The target is the type I-MYXAN CRISPR-associated protein Cas6/Cmx6 from an unclassified Nostoc.

Target sequence: MDLIFNLIGETVPLDHGHELFSAIAHFEPELHKLNTVGIHTIVGIPKEGVIQLTKNSRLRIRLPVDQVRLVYPLAGKSLKIGKHTIRLGIPEIYLLEPAERLRSRIVIIQGYQEPGC

Starting nanobody, numbered sequentially along the chain: QVQLQESGGGLVQPGGSLRLSCAASGLTDSNYFMGWFRQAPGKEREFVAMIIVIAGFTDYADSVKGRFTISRDNGKNTVYLQMDSLKPEDTAVYYCAATPGRRLRSFSYDGFDSWGQGTQVTVSS

Here is the predicted structure of the unmutated complex.
């Protein structure tokens, strides 16, 4: 399943994948031990070492349905990503099609996923 | 087509309990969302509780957390709302809702496609 959070904030670091994972794992340390959760990097407008968030910038987290209790509590939390801070809204929820689940299992990496995978 | 039928409403004293039932038909798998909403006279329909059926995951409006419990019958397409410690403010028509789609965009009434006819709950001395 996907949890897709709206973002409240201005910027994140240009290269934020590791710090994003660390900020999320601060609220749920179990994520360090799992290889089933995919955290997508945040897309926005690159400027001078940062990414400027747009109205379309979101945090997408892909997970097995039985792990939703680990990730859903991120709703309403503030994430400190380096010296930047963003707040997560209430997520949109999407249940993957069987074919999407097969492709997701091929590309799932432990706790972190680069853009363009 | 998904069809929903509520039952179990009635008159109860403050501090009392009721259990609402919603019988669903036309659901072919577990990849859907169900919920309960309520509407008091002159007010908008408001979210009460939801369940992600395949995950067994539940969430609640702040006003009912710790008092209400949404659940599902494993052998039937029936969803329940157990309402404990009822208050006069809980007086409303309660609606069962479902979306057979794989996406829940919002916890407002706009996120759900199918509705029951409603059942009256009255909490009064």
């Amino acid at each position: 399943m996907d949890l897709i959070f709206n973002l409240i904030g201005e910027t994140v670091p240009l290269d934020h994948g590791h710090e994003l994972f660390s900020a999320i794992a601060h609220f749920e340390p179990e994520l360090h031990k799992l290889n089933t959760v995919g955290i997508h990097t945040i897309v926005g407008i690159p400027k001078e070492g940062v990414i400027q968030l747009t109205k379309n910038s979101r945090l997408r987290i892909r997970l097995p349905v039985d792990q939703v209790r680990l990730v859903y509590p991120l709703a309403g939390k503030s994430l400190k990503i380096g010296k930047h801070t963003i707040r997560l809204g209430i997520p949109e929820i999407y249940l993957l099609e069987p074919a999407e689940r097969l492709r997701s299992r091929i590309v799932i990496i432990q706790g972190y996923q680069e853009p363009g995978c | 087509q998904v069809q929903l039928q509520e039952s179990g409403g009635g008159l109860v004293q403050p501090g009392g309990s009721l259990r609402l039932s919603c019988a669903a038909s036309g659901l072919t798998d577990s990849n859907y969302f169900m919920g309960w909403f309520r509407q008091a006279p002159g007010k908008e329909r408001e979210f009460v509780a939801m369940i992600i059926v395949i995950a067994g995951f539940t969430d609640y409006a702040d006003s009912v957390k710790g008092r209400f419990t949404i659940s599902r019958d494993n052998g039937k397409n029936t969803v329940y709302l157990q309402m404990d410690s009822l208050k006069p403010e809980d007086t409303a028509v309660y609606y069962c809702a479902a979306t057979p789609g794989r996406r829940l965009r919002s916890f407002s009434y706009d996120g759900f496609d199918s509705w029951g006819q409603g059942t009256q709950v009255t909490v009064s001395s």

Every structure and outcome here is a computed view of the interface, and none comes from a laboratory measurement.

## Trial 1: F107→R

The F107→R variant is predicted to bind more strongly than the starting design, our first reference. In CDR3, F107 lies against target Y72, I90 and I93, whereas arginine keeps only I90. Binder M50 now meets Y72, and binder L104 meets I93. Other residues thus seem to cover for the lost ring, although that does not explain a net gain. This variant becomes the reference.

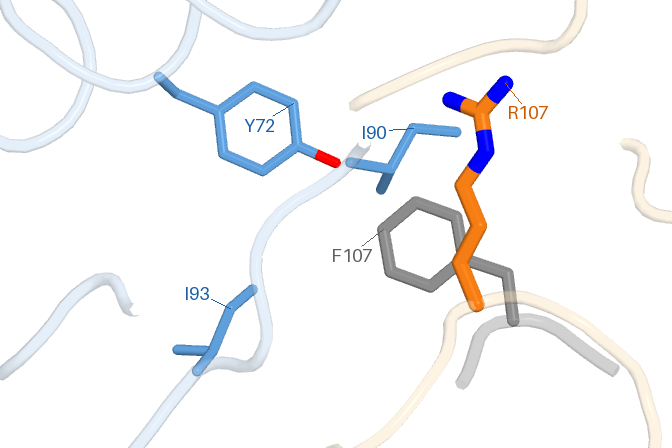
F107→R beside target Y72, I90 and I93, with the old side chain in gray, the new one in orange and target residues in blue. Each close-up shows one of several predicted models, with close polar atoms joined by dashes; some don't hold up in repeat predictions, and the text doesn't count them.

## Trial 2: R102→W

In our computational screen, R102→W is predicted to weaken binding greatly. Both CDR3 residues pair backbone to backbone with target L95. Tryptophan trades the salt bridge with target E97 for a hydrogen bond, loses the bond to the target's L96 backbone, and leans on target L96 and P98. Binder R103 also stops packing against target E92, suggesting that the bulky ring disturbs the loop. The reference keeps R102.

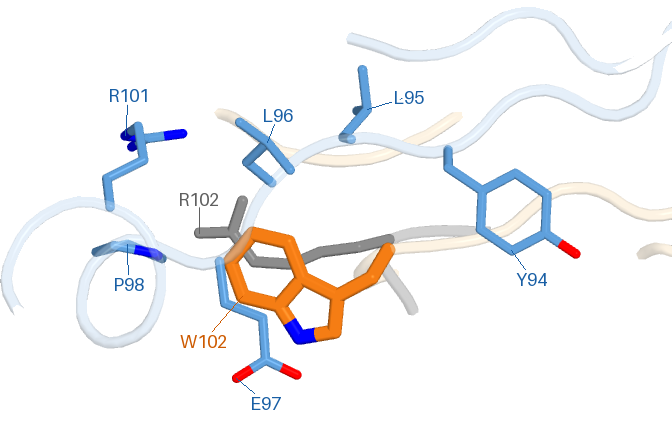
R102→W among target Y94, L95, L96, E97, P98 and R101.

## Trial 3: D59→L

Consider D59→L, which leaves predicted binding about the same. In CDR2, aspartate both touches target Y72 and hydrogen-bonds to it; leucine only touches it. Binder M50 leaves Y72, while binder R102 gains a hydrogen bond to the target's L95 backbone. The bond to Y72 appears dispensable, or its loss is offset. D59 stays.

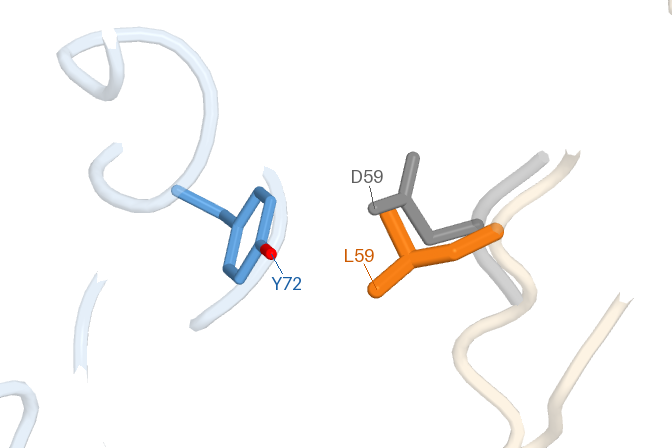
D59→L next to target Y72.

## Trial 4: S106→A

Following S106→A, the modelled complex is more stable. Serine at this CDR3 position has no lasting contact with the target. Alanine rests against target Y72 and P91 and forms a backbone hydrogen bond with P91. Binder M50, L104 and R107 lose their packing against target Y72, I93 and I90, respectively. A small nonpolar side chain plausibly lets the backbones draw together, outweighing those losses. A106 joins R107 in the reference.

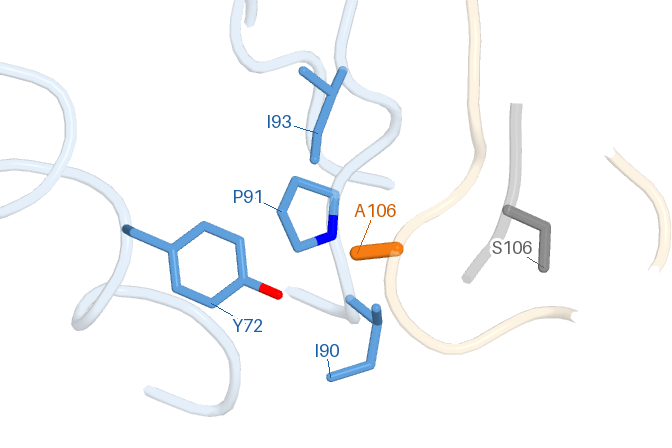
S106→A near target Y72, I90, P91 and I93, with the old binder laid onto the new pose.

## Trial 5: F33→L

Versus the reference, F33→L is predicted to bind far worse. Leucine in this CDR1 position still reaches target I93 and L95, but other contacts shift. Binder I54 moves from target L95 to V65, binder R102 loses its bond to the target's L96 backbone, and binder M50 regains target Y72. The broad phenyl ring may seat the neighbouring loops in a way leucine cannot. F33 stays.

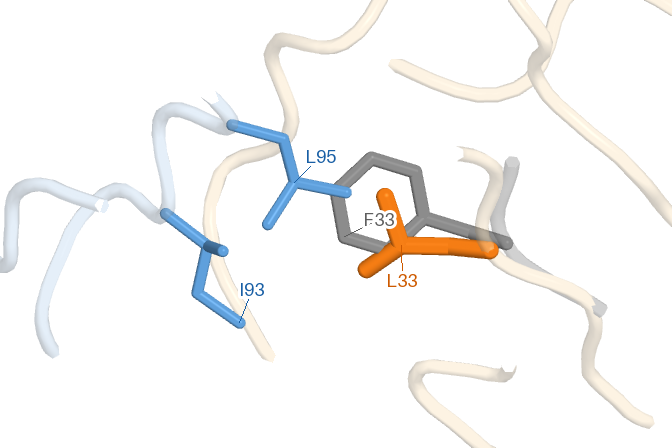
F33→L beside target I93 and L95.

## Trial 6: F57→E

For F57→E, the computed outcome is strongly negative for binding. F57, in CDR2, spans V68, R69 and Y72 on a target helix. Glutamate keeps V68 and R69 but loses Y72, and it forms no salt bridge with R69. A carboxylate is costly to strip of water, which probably makes it a poor fit here despite the nearby positive charge. The reference is unchanged.

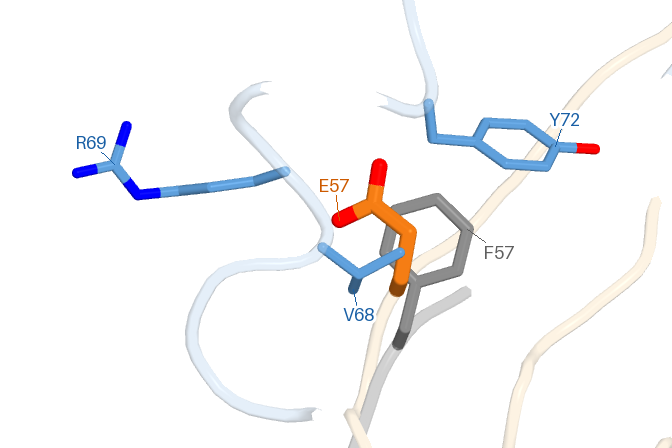
F57→E against target V68, R69 and Y72.

## Trial 7: N31→H

The N31→H variant is about equal to the reference in predicted binding. In CDR1, asparagine only grazes target L95, while histidine packs against it and hydrogen-bonds to target R101. Added contacts need not bring a gain, perhaps because a new hydrogen bond merely replaces one with water. N31 stays.

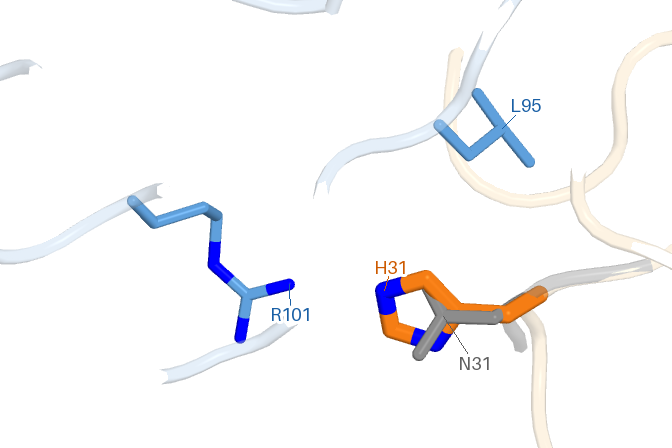
N31→H with target L95 and R101.

## Trial 8: F33→R

F33→R is predicted to weaken binding severely. Phenylalanine covers target I93 and L95, but the arginine variant cannot be placed reliably on the target, so its contacts are unknown. A charged group is presumably unwelcome against these two hydrocarbon side chains. The reference keeps F33.

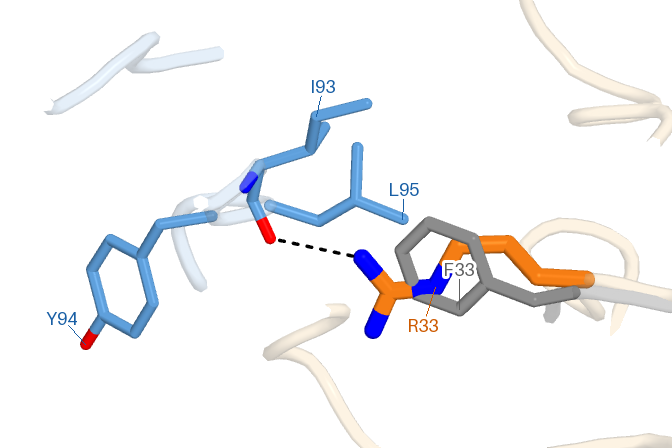
F33→R with target I93, Y94 and L95.

## Trial 9: F57→I

Consider F57→I, which worsens predicted binding. Isoleucine still touches target V68, R69 and Y72. However, binder A106 loses Y72, and binder I54 replaces its neighbour A55 against target V65. Being hydrophobic seems insufficient here: a short, branched side chain probably covers the helix less well than a flat ring. F57 stays.

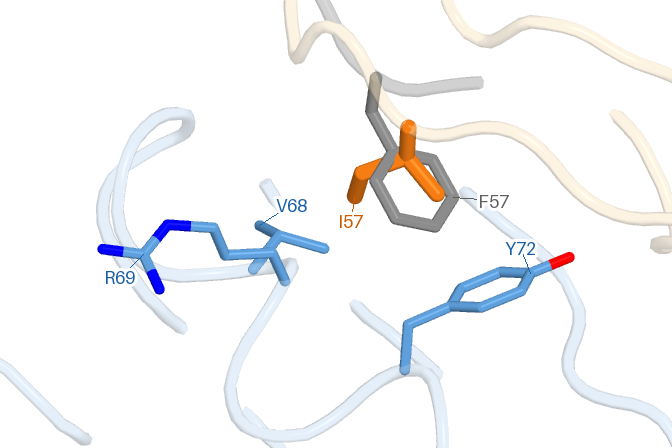
F57→I beside target V68, R69 and Y72.

## Trial 10: R105→L

Following R105→L, the modelled complex is about as stable as before. In the starting design this CDR3 arginine forms a salt bridge with target E92, but in the reference it only brushes target P91 and E92. Leucine brushes these and target I90. Neither side chain seems engaged enough to matter, and R105 remains.

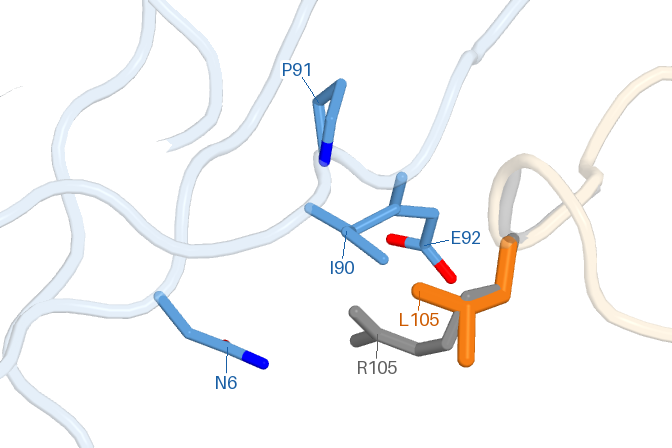
R105→L near target N6, I90, P91 and E92.

## Trial 11: I54→L

Versus the reference, I54→L is expected to bind worse. The CDR2 isoleucine sits against target L95, whereas leucine finds no consistent partner. Binder I52 picks up L95, apparently without making good the loss. Since isoleucine and leucine are isomers, the position of the branch is the likely cause. I54 stays.

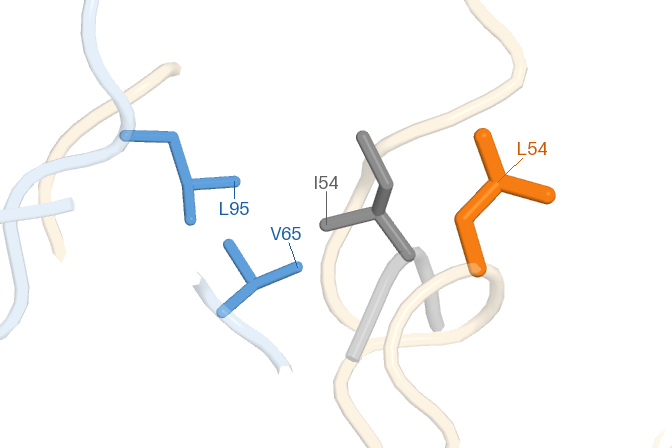
I54→L with target V65 and L95.

## Trial 12: R107→T

The computed effect of R107→T on binding is sharply negative. Arginine now only skims target Y72, and threonine skims target Y72 and I90, so direct contacts explain little. Elsewhere, binder R102 loses its bond to the target's L96 backbone, and binder A106 stops packing against target P91. The β-branched threonine may alter the shape of CDR3. R107 is retained.

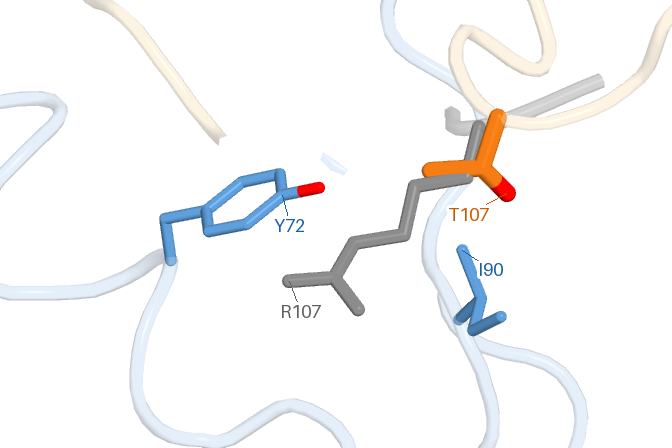
R107→T near target Y72 and I90.

## Trial 13: Y32→K

The Y32→K variant is predicted to be a stronger binder than the reference. In CDR1, tyrosine hardly reaches target L95, while lysine lies against it. No salt bridge appears, so the benefit may come from lysine's flexible hydrocarbon stem fitting along the leucine. K32 joins A106 and R107 in the reference.

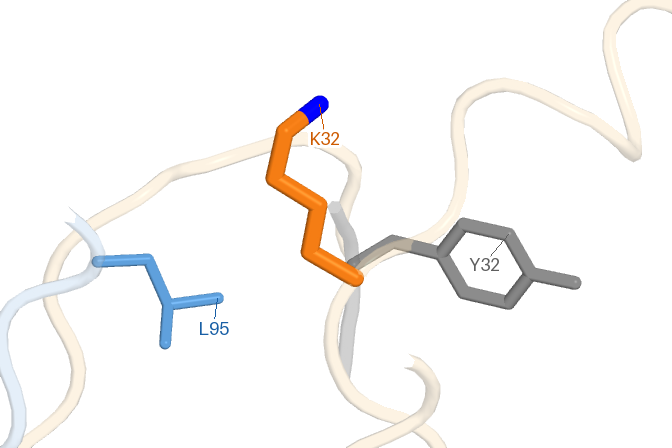
Y32→K beside target L95.

## Trial 14: F57→M

In the screen, F57→M is predicted to weaken binding. Methionine preserves the contacts with target V68, R69 and Y72, although binder R102 loses its packing against target Y94. As with isoleucine, reaching the same partners does not match phenylalanine, which suggests a preference for a rigid aromatic face. F57 stays.

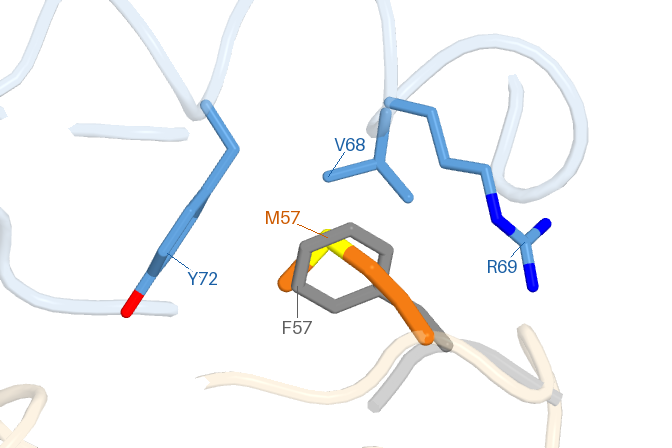
F57→M against target V68, R69 and Y72.

## Trial 15: D110→E

Consider D110→E, which leaves computed binding essentially alone. Neither residue at this CDR3 position holds a contact with the target, and the charge is conserved, so the extra methylene probably has little to act on. The reference keeps D110.

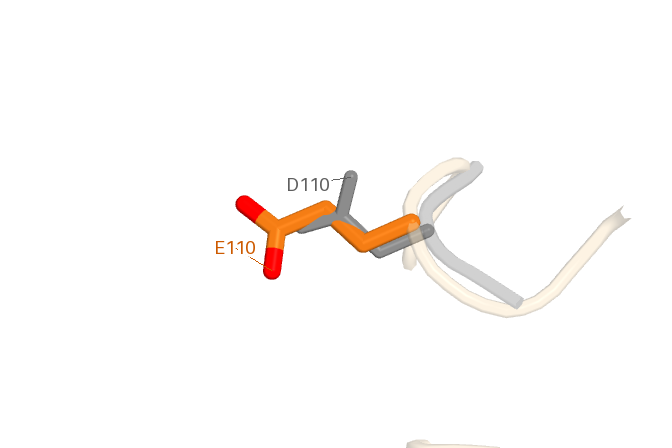
D110→E, with no target residue close enough to be drawn.

## Trial 16: R102→N

Following R102→N, the complex is predicted to be about equally stable. Asparagine keeps the packing against target Y94 and L95 and the hydrogen bonds to the L95 backbone. It loses the bond to target L96, and a hydrogen bond replaces the salt bridge with target E97. It also removes a positive charge from beside target R101, which may compensate. Tryptophan's large penalty therefore seems due more to bulk than to the missing salt bridge. R102 remains.

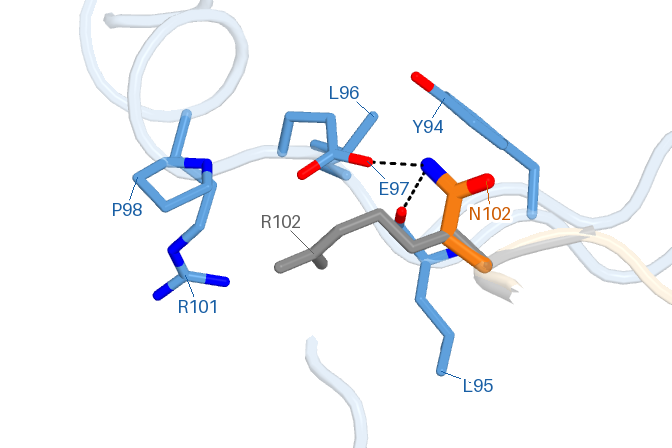
R102→N among target Y94, L95, L96, E97, P98 and R101.

## Trial 17: F33→L

Versus the reference, which now carries K32, F33→L is again predicted to bind far worse. This time leucine holds neither target I93 nor L95, and the only contact gained is between binder R107 and target I90. The ring appears important with either neighbour at position 32, and F33 stays.

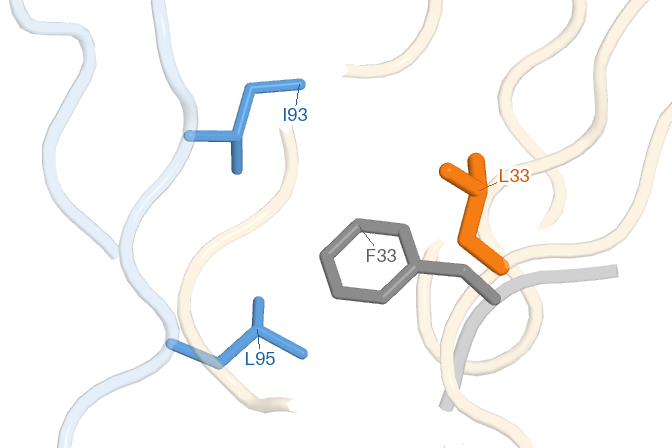
F33→L with target I93 and L95.

## The final design

The best design is Y32→K + S106→A + F107→R. It is predicted to bind far better than the start, and its interface is modelled with confidence.

Final sequence: QVQLQESGGGLVQPGGSLRLSCAASGLTDSNKFMGWFRQAPGKEREFVAMIIVIAGFTDYADSVKGRFTISRDNGKNTVYLQMDSLKPEDTAVYYCAATPGRRLRARSYDGFDSWGQGTQVTVSS

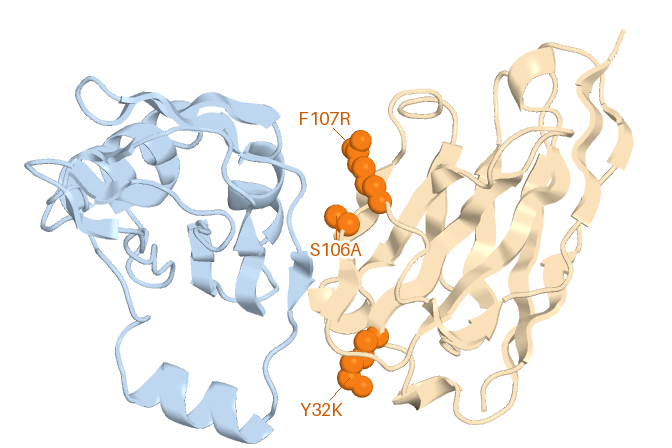
The final complex, with the target in pale blue, the binder in pale orange and the side chains that differ from the start as orange spheres.

## What this target wants

The predictions favor nonpolar cover on two target surfaces. Target I93 and L95 take the ring of binder F33, supported by I52, I54 and K32. The target helix bearing V68, R69 and Y72 takes the ring of binder F57.

They also favor a CDR3 that pairs backbone to backbone, with binder R102, L104 and A106 bonding to target L95, I93 and P91, while binder R103 forms a salt bridge with target E92. In the binder, position 106 prefers alanine to serine, 102 accepts arginine or asparagine, and 107 does best with arginine among the residues tried, perhaps through loop shape.

The predictions argue against charged or aliphatic replacements for binder F33 and F57, leucine at 54, tryptophan at 102 and threonine at 107. Binder positions 31, 59, 105 and 110 each tolerate the one substitution tried, without a predicted gain.